Substitutions in a nanobody against a Mycobacterium polyketide synthase

Target, a Mycobacterium polyketide synthase (possibly a single domain of it): MKSYDEIEAMLAEQVADRTGTPANEVDRTRRFDKLGLDSADAVRLVGELEDFVGRPLSAALPYNYPTIEQLARCIANGDD

Starting nanobody, numbered sequentially rather than by an antibody scheme: QLQLVETGGGLVKPGGSLRLSCVVSGFTIRFFGMAWVRQAPGKELEWVSSINANRDSTYYEDSVKGRFTISTDNAKNTLYLQMSSLKPEDTAVYYCAREGRTGGGPVLTHWGQGTQVTVSS

Modelled complex:
């Protein structure tokens, strides 16, 4: 099972890849839409996260847990 | 800037071995599925091997099963393809690629420049 730290780092790289921000500078507590991700980005993010954690995930997750911190904690705890 | 750089190609006799390396910069290889594809002279691109993002599975095209092994070294941010029992039919430019997600399956999102493998007497 992937840890919180692994998921958080992975999500930060995904946001960085789409926004041009260095991964270490991505705000983990800011909402995805305020980081500049649109709806298509959110769908791709869930798909990439599914592949990384190795199990199916709901497309609703980034709307229910709209920050890197919240989403990573949700996935790491199995609360999805 | 994302870069994938393949090395390790060359000229080898039938039955020989080569190890291809793909050094990645600009992203962390551990977070992504990775693939090798090849293009023989005058042929279409052919998928060769993949390793999934979760790292619990590796996949091979039928003609290379048992001869080729895909692997990663996370500390070096590097993807490998160990090739053995090489045949003239394996002659191609080999490309390293990062897999991405679509609804239907793996899509190759970023590519290296390729390395030439030539298997000839």
């Amino acid at each position: 099972m992937k840890s919180y730290d692994e998921i958080e780092a992975m999500l930060a790289e995904q946001v960085a890849d789409r926004t041009g921000t260095p991964a270490n500078e991505v705000d983990r507590t800011r909402r995805f839409d305020k980081l500049g991700l649109d709806s298509a980005d959110a769908v791709r993010l869930v798909g990439e996260l599914e592949d990384f954690v190795g199990r199916p995930l709901s497309a609703a997750l980034p709307y229910n847990y709209p920050t890197i911190e919240q989403l990573a904690r949700c996935i790491a705890n199995g609360d999805d | 800037q994302l870069q994938l750089v393949e090395t390790g190609g060359g000229l080898v006799k039938p039955g020989g071995s080569l190890r291809l390396s793909c050094v990645v910069s600009g992203f962390t290889i551990r977070f992504f599925g990775m693939a090798w594809v090849r293009q023989a002279p005058g042929k279409e691109l052919e998928w060769v091997s993949s390793i999934n993002a979760n790292r619990d599975s590796t996949y091979y095209e039928d003609s290379v099963k048992g001869r080729f092994t895909i692997s990663t070294d996370n500390a070096k941010n590097t993807l490998y393809l160990q090739m053995s029992s090489l045949k003239p039919e394996d002659t191609a430019v080999y490309y390293c690629a990062r897999e991405g997600r679509t609804g239907g399956g793996p899509v190759l999102t970023h590519w290296g420049q390729g390395t030439q493998v030539t298997v000839s007497s």

All structures here are models, and the effects on binding are predictions that have not been tested experimentally.

1. Binder Phe31 to Ile replaced a CDR1 ring that lay against Ala9, Met10, Glu13 and Phe52 on the target's helices. In silico, the variant greatly underperformed the starting design, which remained the baseline. It could not be placed reliably on the target, probably because a short, branched side chain cannot cover the surface that the ring spanned.

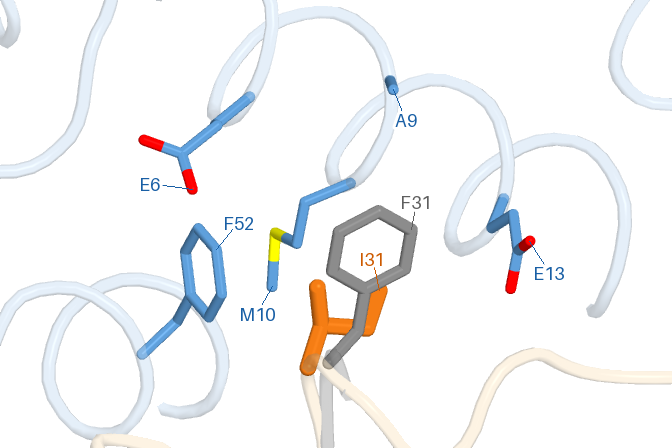
Binder Phe31 (gray) to Ile (orange), overlaid on the baseline pose, with target Ala9, Met10, Glu13 and Phe52 in blue. Dashes in these pictures mark polar contacts in a single prediction; the text follows the consensus of the predictions, so the two can differ.

2. Binder Asn54 to Leu in CDR2 came with Arg101 to Phe in CDR3. Asn54 had touched target Gly54 and shared a main-chain hydrogen bond with Asp51, while Arg101 had hydrogen-bonded to target Gly47 and Glu48 and formed salt bridges with Glu50 and Asp51. The pair underperformed the baseline by a wide margin in silico, with no dependable binding mode. Hydrophobic side chains seem ill suited to this acidic patch, though either substitution could have been responsible.

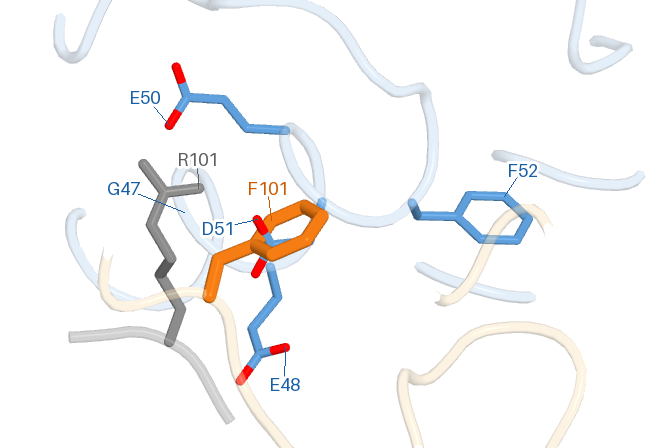
Binder Arg101 to Phe, overlaid on the baseline pose beside target Gly47, Glu48, Glu50 and Asp51.

3. Binder Thr28 to Lys altered a CDR1 residue that hydrogen-bonded to target Glu13 through both its backbone and its hydroxyl. The variant underperformed badly in silico, and its position on the target was uncertain. Although lysine complements glutamate in charge, its long side chain probably could not reproduce threonine's close-range hydrogen bonding.

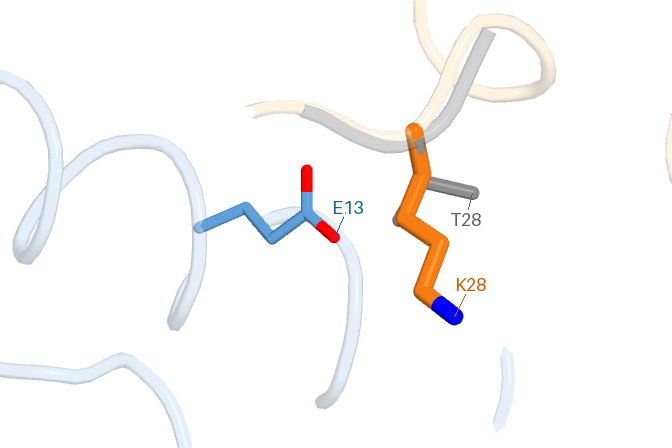
Binder Thr28 to Lys, overlaid on the baseline pose beside target Glu13.

4. Binder Arg30 to Tyr and Arg98 to Ser were made together. From CDR1 and CDR3, these arginines had formed salt bridges with target Glu6 and Asp17, respectively. In silico the result heavily underperformed the baseline, and no convincing complex emerged. Losing both positive charges opposite an acidic surface is a likely cause, but their separate costs were not resolved.

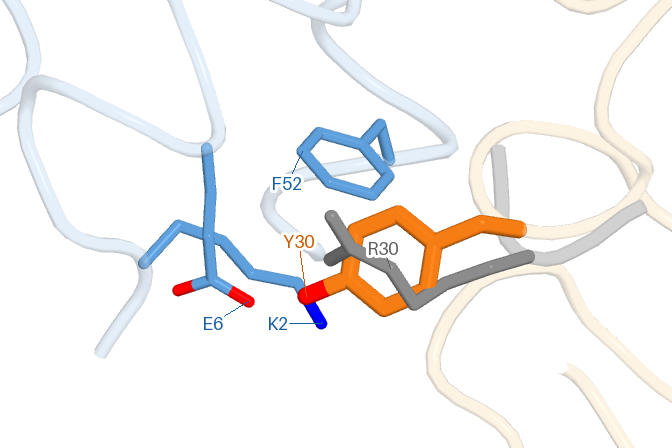
Binder Arg30 to Tyr, overlaid on the baseline pose near target Lys2, Glu6 and Phe52.

5. Binder Phe27 to Asn was combined with Asn54 to Tyr. Phe27, in CDR1, had only grazed target Glu13, and Asn54 had met the target at Asp51 and Gly54. This variant greatly underperformed in silico and gave no trustworthy pose. Tyrosine may be too bulky where the two backbones approach, or the Phe27 ring may have supported CDR1 from within.

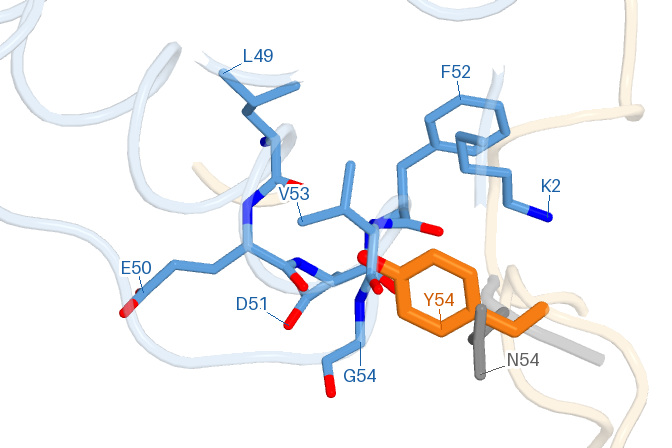
Binder Asn54 to Tyr, overlaid on the baseline pose near target Lys2, Asp51 and Gly54.

6. Binder Thr28 to Asn put an amide in place of the hydroxyl that bonded to target Glu13. It underperformed the baseline severely in silico, leaving the docking unresolved. Since both lysine and asparagine can donate hydrogen bonds, polarity alone appeared insufficient here. The short reach and branched shape of threonine probably mattered too.

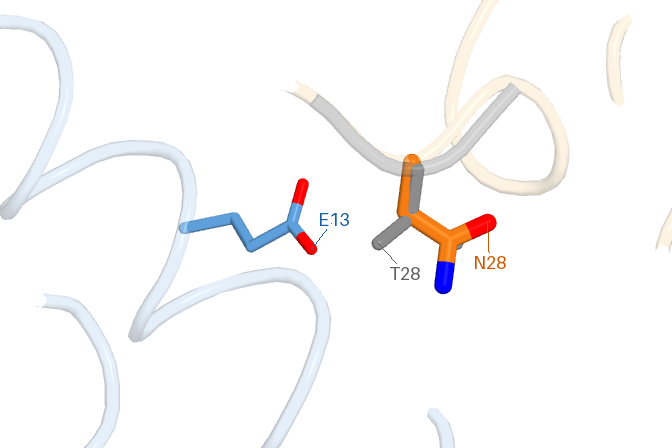
Binder Thr28 to Asn, overlaid on the baseline pose next to target Glu13.

7. Binder Ala53 to Asn and Asn54 to Gln lengthened adjacent CDR2 side chains. Ala53 had rested on target Asp51, while Asn54 had bonded to that residue's backbone and touched target Gly54. The combination underperformed by a large margin in silico and could not be docked with confidence. One or both larger side chains may have held the main chains apart.

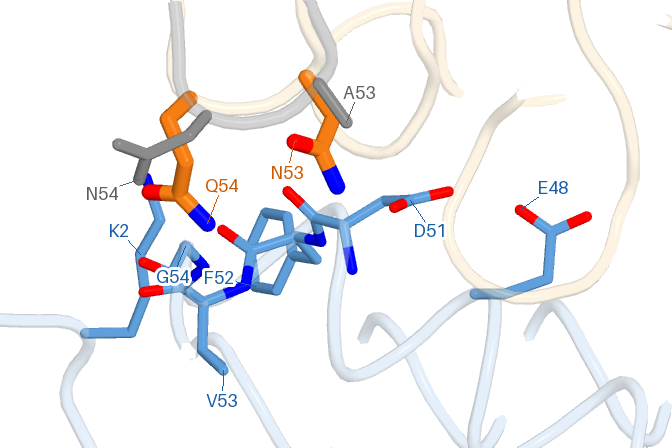
Binder Ala53 to Asn and Asn54 to Gln, overlaid on the baseline pose near target Asp51, Phe52 and Gly54.

8. Binder Ile29 to Val removed one carbon from a CDR1 residue with no consistent target contact. The variant outperformed the starting design in silico and became the baseline. Valine made no regular contact either, so the interface does not explain the gain. Better packing within the loop, between binder Thr28 and Arg30, is one possibility.

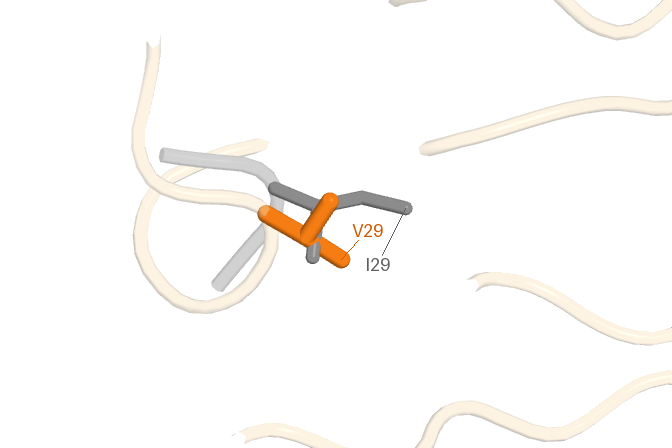
Binder Ile29 to Val, with no target residue close enough to draw.

9. Binder Gly105 to Gln added a side chain at a CDR3 position that had no lasting contact with the target. In silico this outperformed the baseline, and it was carried forward with Val29. Gln105 did not engage the target itself, but binder Gly103 gained a main-chain hydrogen bond to target Arg44. Replacing a flexible glycine may have biased the loop toward a more suitable shape.

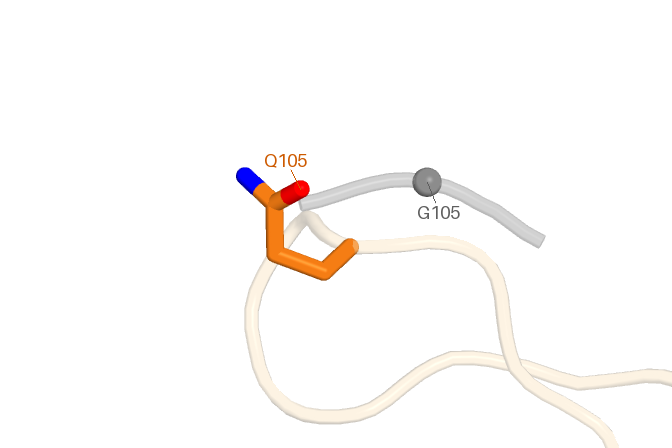
Binder Gly105 to Gln, with no target residue near enough to show.

10. Binder Arg30 to His changed the salt-bridge partner of target Glu6. The variant underperformed in silico and was set aside. Histidine only brushed target Glu6 and Phe52, and the bond from binder Gly103 to target Arg44 disappeared. Being shorter and mostly neutral, histidine probably could not replace the arginine's charge, a reading consistent with the earlier variant containing Tyr30.

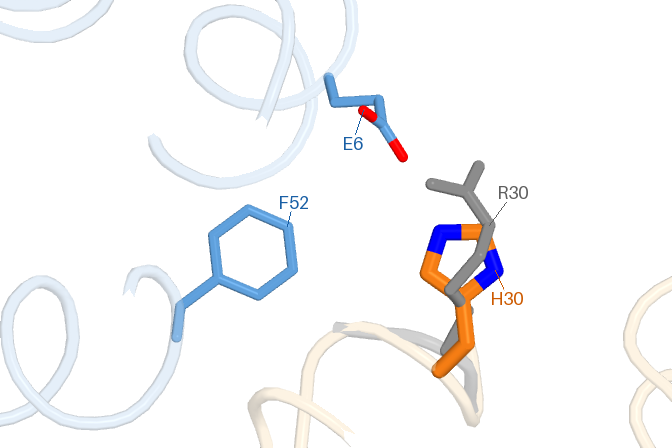
Binder Arg30 to His, with target Glu6 and Phe52.

11. Binder Phe32 to Met accompanied Arg101 to Lys. Phe32, in CDR1, had lightly touched target Glu13, Gln14 and Glu48, while Arg101 had lain along target Gly47 and Glu48 and formed a salt bridge with Asp51. Together they greatly underperformed the baseline in silico. Met32 skimmed target Gln14 and Glu48. Lys101 kept a backbone hydrogen bond to target Glu48 but met Asp51 without a salt bridge, and binder Gly103 lost its bond to target Arg44. The missing ring, the missing ion pair or both could account for the result.

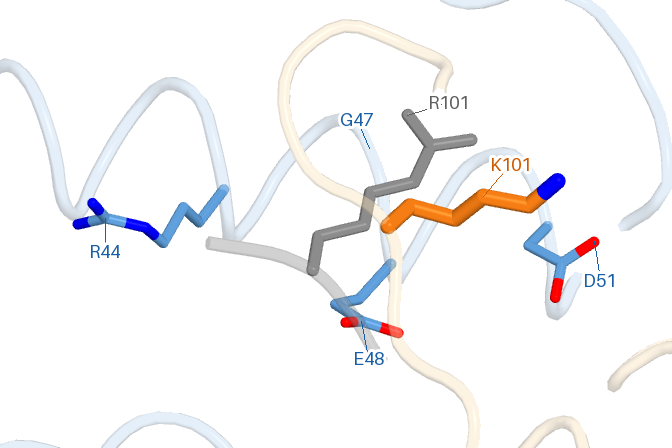
Binder Arg101 to Lys, with target Arg44, Gly47, Glu48 and Asp51.

12. Binder Gly100 to Phe and Thr102 to Arg both fell in CDR3. Gly100 had scarcely reached target Glu48, and Thr102 had no persistent contact. This variant far outperformed the baseline in silico and replaced it. Phe100 lay across target Arg44, Gly47 and Glu48, whereas Arg102 only grazed target Val43. Binder Leu2 now packed against target Asp17, and binder Phe32 against target Met10 and Gln14, although Arg101 gave up its contacts with target Gly47 and Glu48. A helical glycine leaves room for a flat ring, which may explain the gain, but the two substitutions were not separated here.

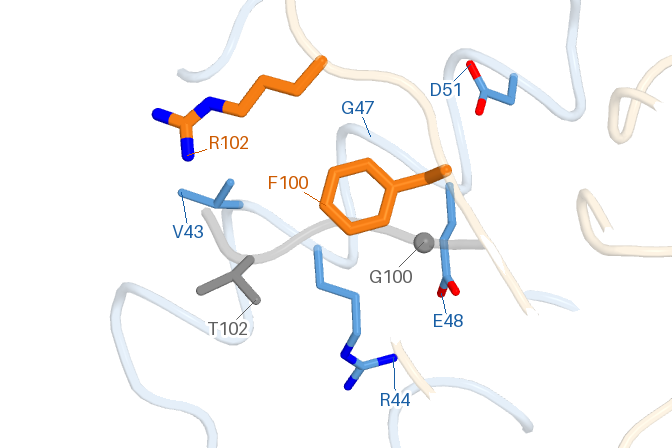
Binder Gly100 to Phe and Thr102 to Arg, with the earlier binder overlaid on the new pose near target Val43, Arg44, Gly47 and Glu48.

13. Binder Phe31 to Met was paired with Asn54 to Glu. Phe31 had covered target Ala9, Met10, Glu13 and Phe52, and Asn54 by now hydrogen-bonded to target Lys2 as well as meeting Asp51 and Gly54. In silico the pair underperformed severely, with no reliable placement. Methionine, like isoleucine, lacks an aromatic face, and glutamate may have been repelled by target Asp51; either could have been decisive.

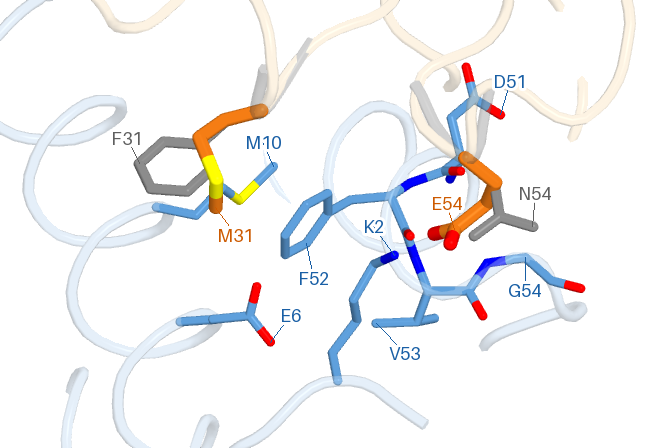
Binder Phe31 to Met and Asn54 to Glu, overlaid on the baseline pose near target Lys2, Met10, Asp51 and Phe52.

14. Binder Phe32 to Val exchanged a ring that now sat against target Met10, Gln14 and Glu48. The variant underperformed the baseline by a wide margin in silico. Valine barely reached target Gln14, which gained a hydrogen bond from binder Arg98. Meanwhile binder Leu2 left target Asp17, and Asn54 lost its bond to target Lys2. The ring probably filled a space that helped seat the wider interface.

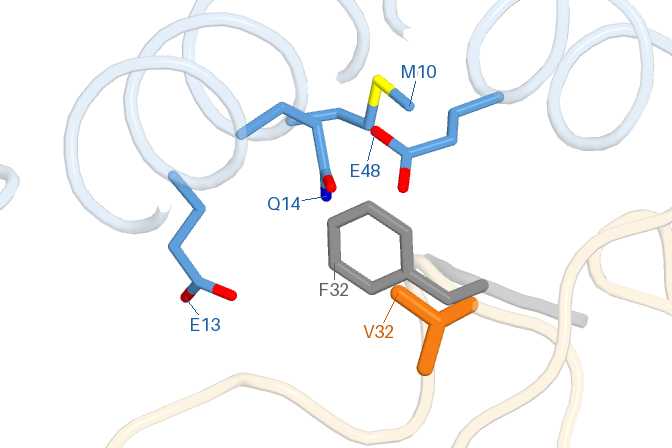
Binder Phe32 to Val, with target Met10, Glu13, Gln14 and Glu48.

15. Binder Phe100 to Leu put an aliphatic side chain where the ring had covered target Arg44, Gly47 and Glu48. It underperformed in silico, so Phe100 stayed. Leucine still touched target Gly47 and Glu48 but no longer Arg44. Binder Arg102 gained packing with target Gly47 and a salt bridge with Glu50, and binder His110 bonded to target Asp17. These additions apparently did not make up for the ring's broader coverage.

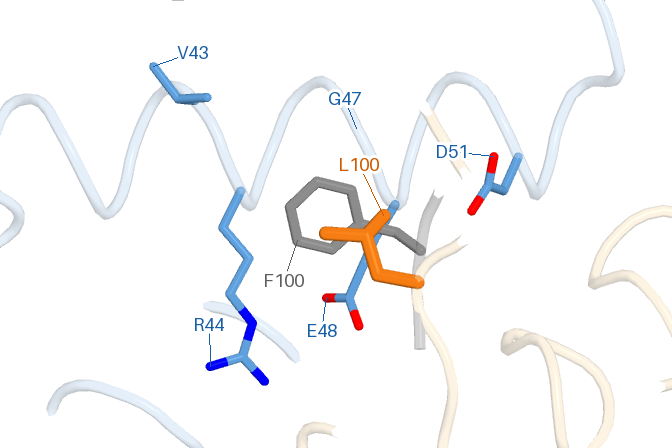
Binder Phe100 to Leu, with target Arg44, Gly47 and Glu48.

16. Binder Arg98 to Asn came with Phe100 to Gln. Arg98 had formed salt bridges with target Asp17 and Glu48 while lying near the like charge of Arg44, and Phe100 had rested on target Arg44, Gly47 and Glu48. The variant greatly underperformed in silico and yielded no credible complex. Any relief of charge repulsion was presumably outweighed by the combined loss of ion pairs and aromatic packing.

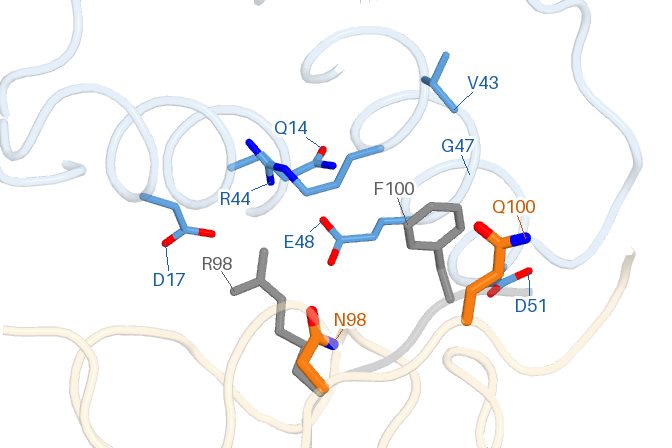
Binder Arg98 to Asn and Phe100 to Gln, overlaid on the baseline pose near target Asp17, Arg44, Gly47 and Glu48.

17. Binder Phe100 to Ser placed a small polar residue at the contact with target Arg44, Gly47 and Glu48. In silico it heavily underperformed the baseline. Serine touched and hydrogen-bonded to target Glu48, and binder His110 bonded to target Asp17. However, binder Leu2, Phe32 and Thr109 lost their packing against target Asp17, Met10 and Arg44, respectively. With leucine costing less than serine, this site seemed to reward broad nonpolar surface over an extra hydrogen bond.

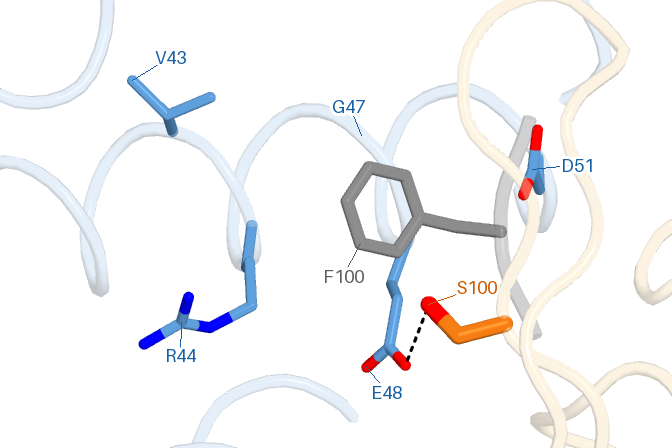
Binder Phe100 to Ser, with target Arg44, Gly47 and Glu48.

18. Binder Phe32 to Ile put a branched hydrophobic residue in place of the ring against target Met10, Gln14 and Glu48. The variant underperformed by a large margin in silico. Isoleucine made only glancing contact with target Glu48. Binder Phe27 settled onto target Glu13 and Asp17, but binder Leu2, Ala53 and Thr109 lost their packing with target Asp17, Phe52 and Arg44, respectively. As with valine, hydrophobicity without the ring's reach appeared insufficient.

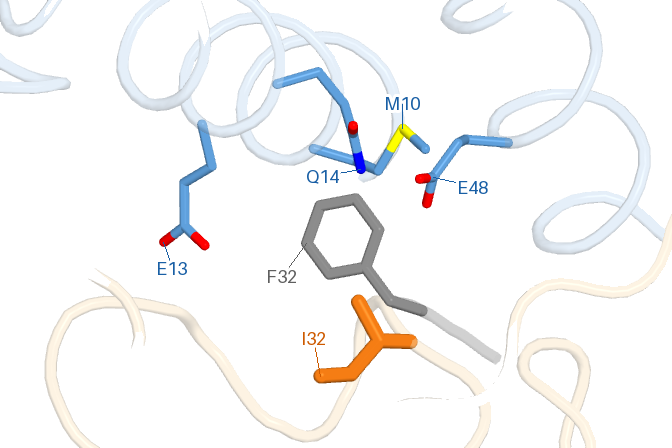
Binder Phe32 to Ile, with target Met10, Glu13, Gln14 and Glu48.

The best design was variant 12, carrying Ile29 to Val, Gly100 to Phe, Thr102 to Arg and Gly105 to Gln. It far outperformed the starting nanobody in silico, and its interface was predicted with confidence.

Its sequence: QLQLVETGGGLVKPGGSLRLSCVVSGFTVRFFGMAWVRQAPGKELEWVSSINANRDSTYYEDSVKGRFTISTDNAKNTLYLQMSSLKPEDTAVYYCAREFRRGGQPVLTHWGQGTQVTVSS

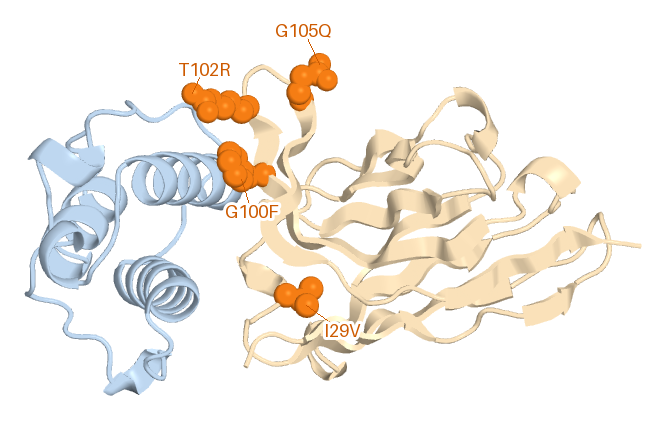
The final complex, with the target pale blue, the binder pale orange and the side chains that differ from the start as orange spheres.

Against this largely acidic, helical surface, the predictions favored aromatic packing supported by positive charges and short polar groups. Three binder rings carried much of the packing: Phe31 on target Ala9, Met10, Glu13 and Phe52; Phe32 on target Met10, Gln14 and Glu48; and Phe100 on target Arg44, Gly47 and Glu48. The models also preferred binder Thr28 for hydrogen bonding to target Glu13, and binder Arg30 for pairing with target Glu6.

The predictions further supported keeping binder Arg98 opposite target Asp17 and Glu48, and the compact Ala53 and Asn54, along with Arg101, beside target Asp51, though these positions were only changed in combination. Binder Val29 and Gln105 were favored without steady target contacts of their own. For predicted binding, the changes to avoid were trading the three rings for nonaromatic side chains, even hydrophobic ones, removing the arginines that paired with target acids, and enlarging binder Thr28 or the CDR2 contact residues.